The surface that this nanobody covered on its target, a bacterial Pleckstrin homology domain-containing protein from Streptosporangiaceae, ran from a short loop across a helical turn and along a strand edge to the C-terminal helix. The structures and binding outcomes described here were predictions, with no experimental measurements behind them.

Target sequence: MFQVEIRDGMLVLRHEPWTRLLVGRARTSVPLAAIREVRLVPAPLAEARGLRRGLVVSGFLKVGVWTGLDGVKRLICARRAPGVRIILHRRITGIDELVLSVGDAERLRARIAGVSA

Starting nanobody: EVQLLESGGGEVQPGGSLRLSCAASGFTIGDAVMSWYRQAPGKQREWVSTIYRNGATVYAESVKGRFTISRDNAKNTLYLQMSSLRAEDTAVYYCAKRDFIIGPNTVRFGDYWGQGTLVTVKP

The predicted pose of the binder on its target:
């Protein structure tokens, strides 16, 4: 669904071509300083609730941007795999949260915290 | 104990320049992730710029090309060089040291804050 990298103080998601219309961009870049919290989540698919703009394959896949009843805006790239929920400063990024399935969620959390930098 | 003391604020005409300083104590500034934030009257605090331990810098879009974050590790001091100042840059500017707490399933980021220094750009 996407490739993730950390460069020059930025968390960068390079969205795969088939997902770009669903998320509305070719890449998502957020400053690491704009990250408020990173949570490991065993089931990222369960985190996406509310009014959606994207693709849902029930029980398998969610891709797009969800706005909850509380106004929380989430960019979602989730599948049946563990991942992270990243809480952001909305005013800096325009998005409240990223909900992502990733191959090594613990390692991504450590890299965002700067422990292995 | 971590202490951050901002200075260098003042009044300036549009298009002018100011250099803010943040003297740090209780830690080595070169080992920390340091940021500038600002808060205009009646608004929420907003992020301005960050310098990382490896020296990489990032800026909010509203200040990119006009502001430069830097540090002097020998003086244990963080700087914000502001140029081409505009009325919307009027705010209290805060120096911040990034801190974090690692839990079993999470990392939360918090900051130590200074008292702030006021920058006023006259209309």
């Amino acid at each position: 669904m996407f490739q993730v990298e950390i460069r020059d103080g930025m968390l960068v998601l390079r969205h795969e071509p088939w997902t770009r219309l669903l998320v509305g961009r070719a890449r998502t870049s957020v400053p690491l300083a704009a990250i408020r919290e990173v949570r490991l989540v065993p089931a990222p698919l369960a985190e996406a609730r509310g009014l959606r703009r994207g693709l849902v394959v029930s029980g398998f896949l969610k891709v797009g941007v969800w706005t909850g009843l509380d106004g929380v805006k989430r960019l979602i790239c989730a599948r049946r795999a563990p991942g992270v929920r990243i809480i952001l400063h909305r005013r800096i990024t325009g998005i409240d949260e990223l909900v992502l399935s990733v191959g090594d969620a613990e390692r991504l959390r450590a890299r965002i915290a700067g422990v292995s930098a | 104990e971590v202490q951050l003391l901002e200075s260098g604020g003042g009044e300036v005409q549009p298009g002018g320049s100011l250099r803010l300083s943040c003297a740090a104590s209780g830690f080595t500034i070169g080992d920390a992730v340091m940021s500038w934030y600002r808060q205009a009257p009646g608004k929420q605090r907003e992020w301005v710029s960050t310098i990382y331990r490896n020296g990489a810098t990032v800026y909010a879009e509203s200040v990119k090309g006009r502001f430069t974050i830097s540090r002097d590790n020998a003086k244990n001091t963080l700087y914000l060089q502001m140029s081409s100042l505009r009325a919307e840059d009027t705010a209290v500017y805060y120096c911040a040291k990034r801190d974090f707490i690692i839990g079993p399933n999470t990392v939360r980021f918090g900051d130590y804050w200074g008292q702030g220094t006021l920058v006023t750009v006259k209309p």

Residues are numbered sequentially along each chain, not by an antibody scheme. Each trial was made on the best design so far, the current lead, and compared with it.

The first trial swapped F to V at position 109, in the binder's CDR3. The phenylalanine had rested against target I35, R36, I112 and A113 and paired its backbone with R36. With the swap applied, predicted binding went down. No reliable pose emerged, perhaps because valine was too short to bridge strand and helix.

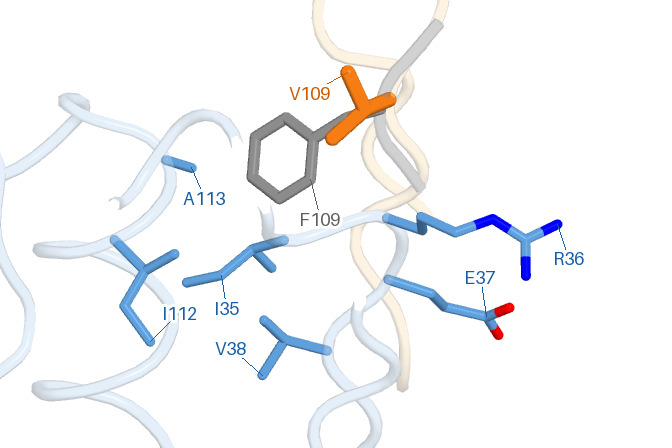
F to V at position 109 near target I35, R36, I112 and A113, with the old side chain gray, the new one orange and target residues blue. Here and below, any dashes link polar atoms that lie close in one sampled model; the text goes by what most predictions agree on, which may be fewer bonds.

The second trial looked at P to W at position 104, a CDR3 residue that only grazed target L40 and R109. The prediction was little change in binding, and proline stayed. Tryptophan merely brushed target R109, so its bulk probably found little to bury, although some contacts shifted elsewhere.

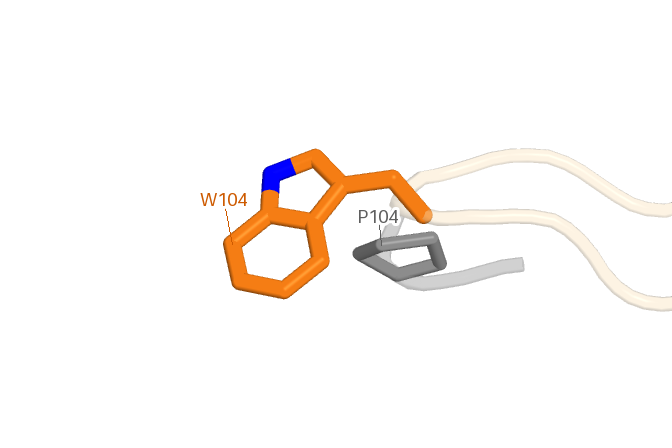
P to W at position 104, with no target residue close enough to be drawn.

Next came Y to L at position 52, in CDR2, where the tyrosine lay against target G9 and L32 and hydrogen-bonded to the backbone of G9 and A33. Once it carried leucine, the binder was predicted to hold about as before, and the swap was not kept. Only the contact with target G9 survived, suggesting that the hydrogen bonds added little net benefit.

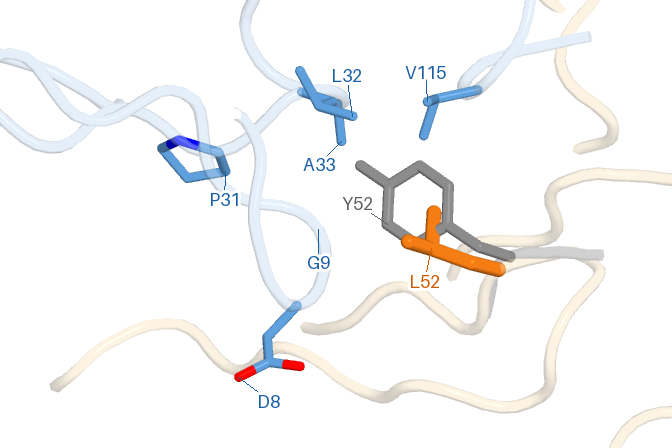
Y to L at position 52, beside target G9, L32 and A33.

The fourth trial paired that same swap with N to Y at position 105, a CDR3 residue whose backbone bonded to that of target L40. Owing to the pair, the modelled interaction was undermined, and the binder could not be placed with confidence. Since leucine alone had been tolerated, the bulky new tyrosine or the combination was the likely cause.

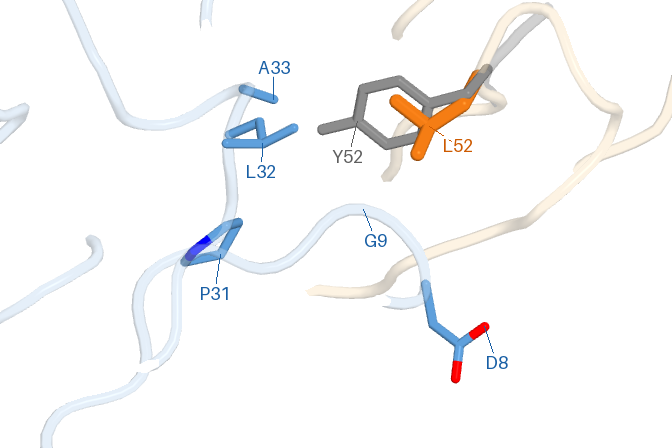
Y to L at position 52, laid onto the earlier design's pose near target G9, L32 and A33.

The fifth trial swapped R to A at position 98, in CDR3. The arginine had leaned on target A33 and hydrogen-bonded to the backbone of I35. Following the swap, the complex was predicted to be far less stable. It had no dependable pose, plausibly because a methyl group could supply neither the reach nor the hydrogen bond.

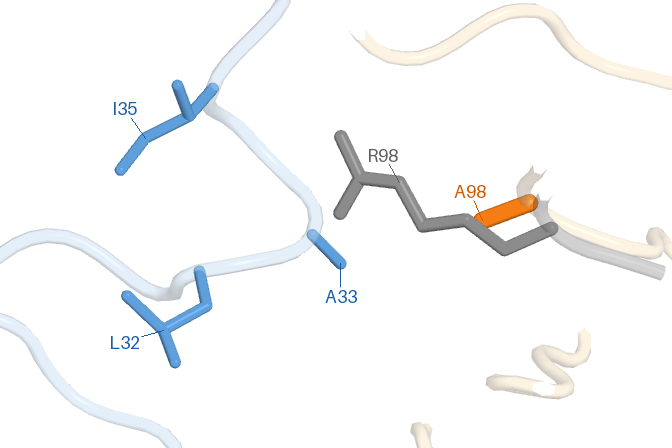
R to A at position 98, facing target L32, A33 and I35.

The neighbouring swap, D to V at position 99, replaced a residue with no steady hold on the target. With valine in place, predicted binding rose sharply, and this variant became the current lead. Valine made no steady contact either, though binder Q44 gained a hydrogen bond to target R91. The contacts did not explain so large a gain; a β-branched, uncharged residue may have helped shape CDR3.

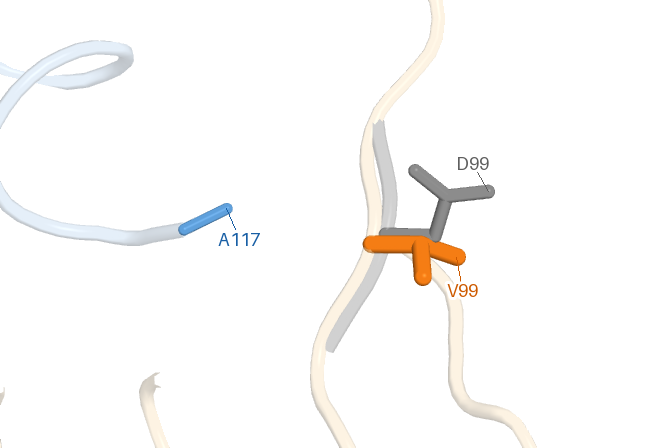
D to V at position 99, with target A117.

The seventh trial combined V to T at position 58, in CDR2, with N to T at position 105. The valine had touched target G9 and M10, while the asparagine paired with the backbone of L40. The prediction was stronger binding, and both swaps were carried forward.

Binder T58 retained the G9 contact and T105 the backbone pairing. Binder R98 reached target A117, while binder Y52 lost its hydrogen bond to target G9. Threonine's preference for extended strands may have helped, but neither swap could be credited alone.

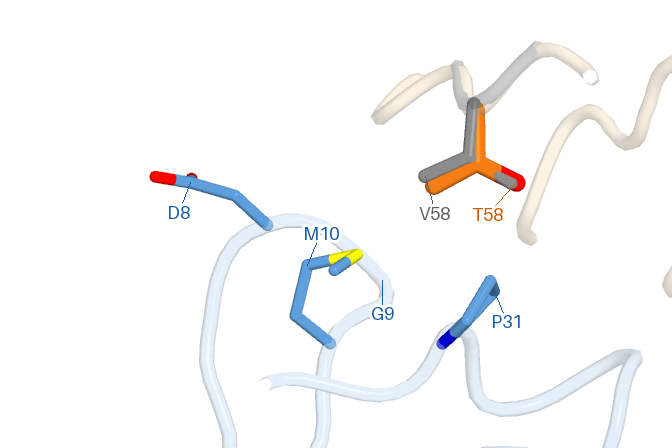
V to T at position 58, near target D8, G9, M10 and P31.

The eighth trial swapped V to A at position 99, where valine now skimmed target A117. Once it carried alanine, the binder was expected to hold more loosely, so valine remained. Alanine skimmed the same residue, but binder R98, T106 and V107 lost contacts with target A117, R109 and V38, respectively. These scattered losses fitted an indirect role for valine in supporting the loop.

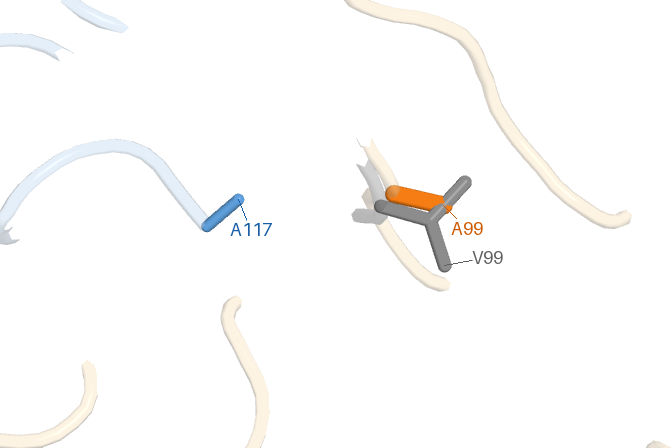
V to A at position 99, with target A117.

The ninth trial joined V to P at position 33, in CDR1, with F to V at position 109. Both old residues touched target S116 and A117, and the phenylalanine still spanned strand and helix. With the two swaps, the computed interaction was severely undermined, leaving no trustworthy pose. Losing the ring had already proved costly, and proline may have added backbone strain, though its share was not isolated.

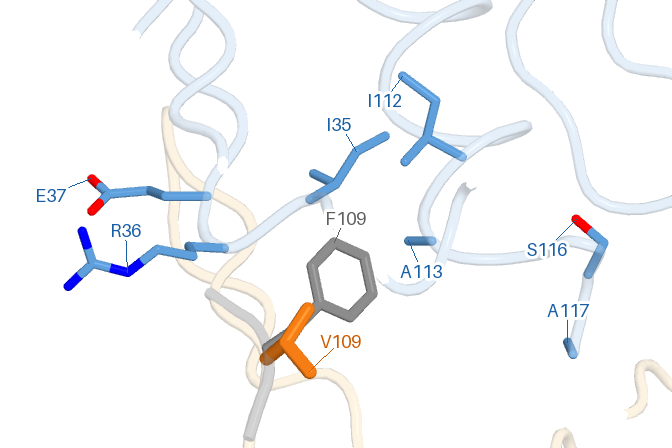
F to V at position 109, among target I35, R36, I112, A113, S116 and A117.

The tenth trial swapped V to T at position 107. This CDR3 valine paired its backbone with target V38 and nestled against V38, R109 and A113. Following the swap, the modelled complex was less stable. Threonine kept the pairing and added a hydrogen bond to target R109, but lost the packing on V38 and A113. The hydroxyl apparently could not repay the loss of nonpolar contact.

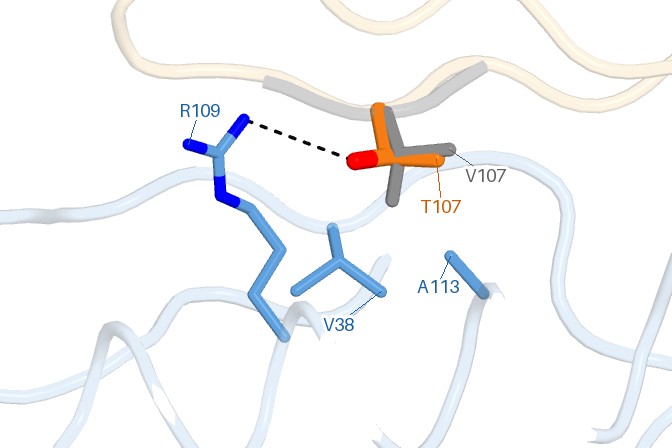
V to T at position 107, against target V38, R109 and A113.

Then came F to A at position 100, in CDR3, where the ring had lain against target A117. When this swap was applied, predicted binding went up, and the variant became the current lead. Alanine scarcely reached A117, and binder R98 lost its packing there. The contacts did not account for the gain, although the ring may have crowded the target's C-terminus.

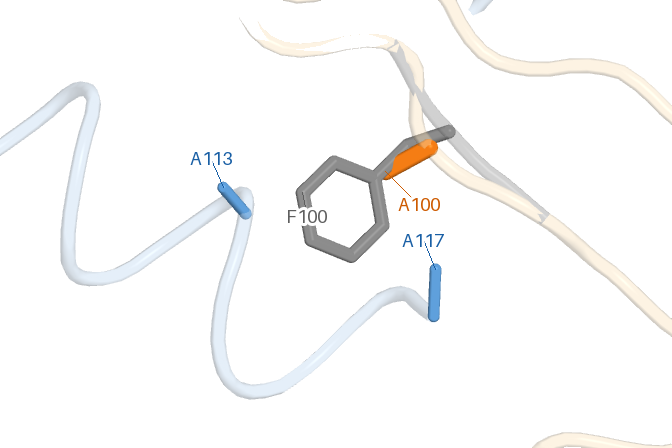
F to A at position 100, near target A113 and A117.

The twelfth trial examined T to R at position 58, where threonine touched target G9. The prediction was reduced binding, and threonine stayed. Arginine touched both G9 and M10 and hydrogen-bonded to the backbone of target D8. Ordering and partly desolvating a long, charged side chain may have cost more than those contacts returned.

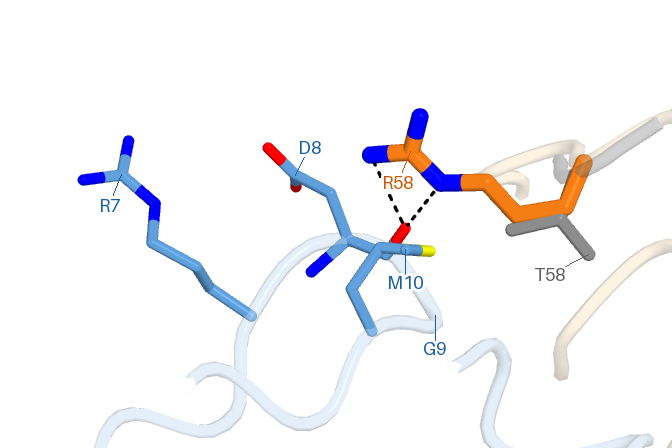
T to R at position 58, beside target R7, D8, G9 and M10.

The thirteenth trial swapped R to D at position 98. By now the arginine hydrogen-bonded to the backbone of target L32, I35 and S116, besides resting on A33. Once it carried aspartate, the binder was predicted to hold far more loosely and found no convincing pose. A short carboxylate, unable to donate hydrogen bonds, was presumably a poor partner for backbone carbonyls.

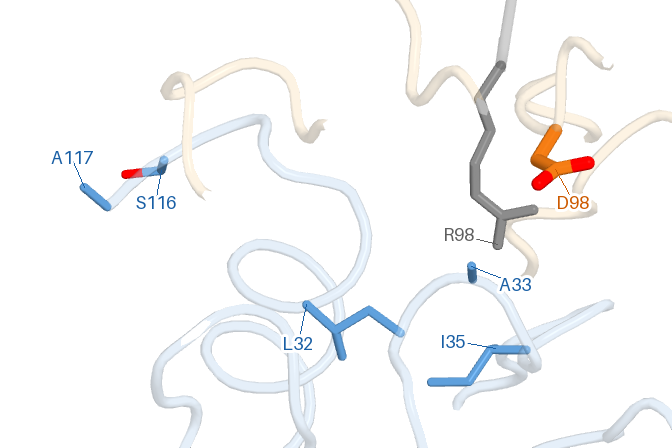
R to D at position 98, with target L32, A33, I35 and S116.

The fourteenth trial swapped F to D at position 109, whose ring lay among target I35, R36, I112, A113, S116 and A117. Because of the swap, the predicted interaction was greatly weakened, and the binder's placement became uncertain. Aspartate probably both left a gap and brought charge into a largely nonpolar patch.

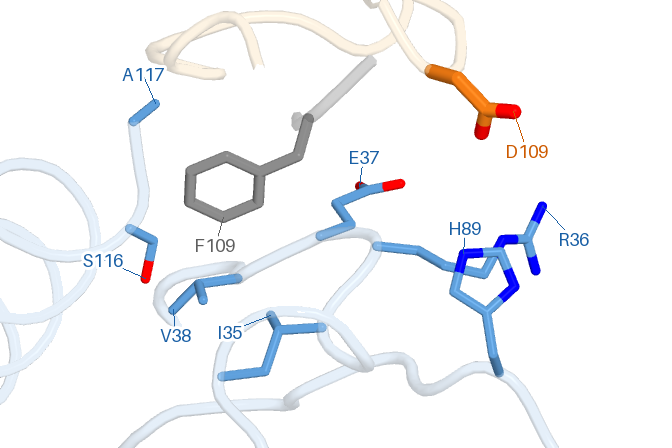
F to D at position 109, laid onto the earlier design's pose near target I35, R36, S116 and A117.

The fifteenth trial swapped R to H at position 98, again replacing the arginine bonded to target L32, I35 and S116. Following this swap, the computed complex was far less stable. Histidine touched target A117 but made none of those bonds, although the backbone of binder T105 gained one to target R109. As with alanine and aspartate, the missing feature seemed to be a long side chain ending in several hydrogen-bond donors.

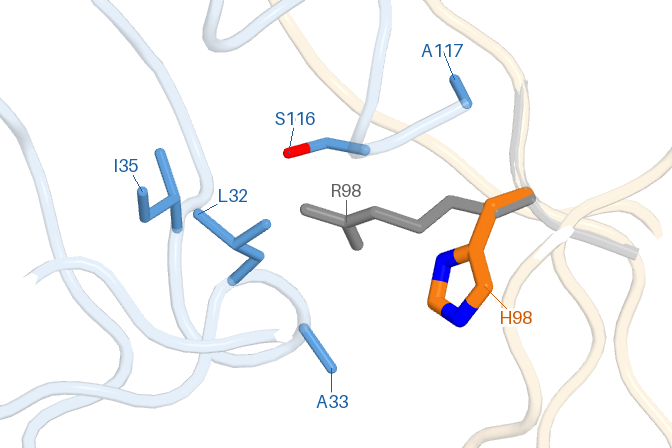
R to H at position 98, with target L32, I35, S116 and A117.

The sixteenth trial swapped R to D at position 53, in CDR2, where arginine hydrogen-bonded to the backbone of target G114 and A117. With aspartate in place, predicted binding fell steeply. The new residue only grazed target V115, and binder V33, W47 and R98 lost contacts, though binder Y52 gained hydrogen bonds. The exposed carbonyls at the helix end probably suited a positive donor and repelled an acid.

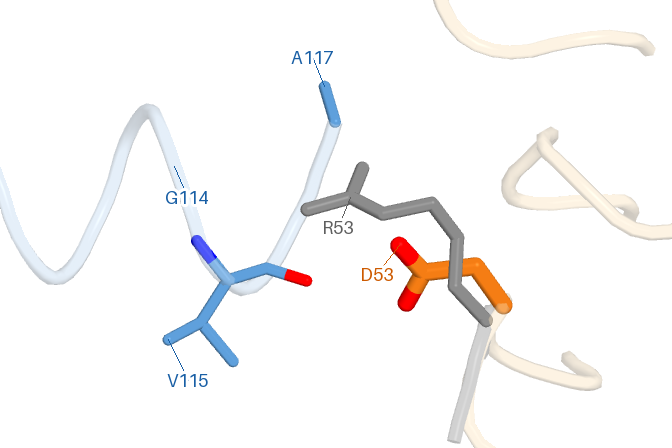
R to D at position 53, near target G114, V115 and A117.

The best design overall came from the eleventh trial and was predicted to bind far better than the start, with a confidently modelled interface. It carried V to T at position 58, D to V at position 99, F to A at position 100 and N to T at position 105.

Final nanobody: EVQLLESGGGEVQPGGSLRLSCAASGFTIGDAVMSWYRQAPGKQREWVSTIYRNGATTYAESVKGRFTISRDNAKNTLYLQMSSLRAEDTAVYYCAKRVAIIGPTTVRFGDYWGQGTLVTVKP

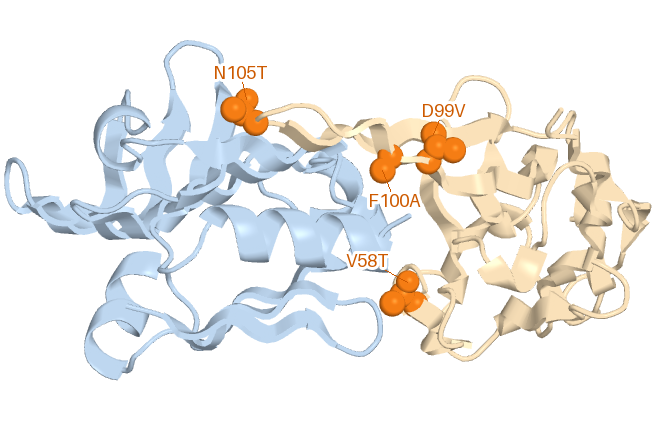
The whole final complex, with the target pale blue, the binder pale orange and the side chains that differ from the start as orange spheres.

For this target, the predictions favored a CDR3 that paired its backbone with target R36, V38 and L40 while presenting nonpolar side chains toward the helix: valine at binder position 107 and an aromatic ring at 109. They also favored arginines at binder positions 53 and 98, reaching the target's backbone. Binder W47, T50 and Y52 covered the region around target A33, although the first two were never varied and the third tolerated leucine.

Around this core, the preferred binder had valine at 99, a small residue at 100, and threonines at 58 and 105, tested only together. The predictions argued against acids at 53, 98, 99 or 109, shorter side chains at 98 or 109, a hydroxyl at 107 and arginine at 58, even where a swap brought a new hydrogen bond.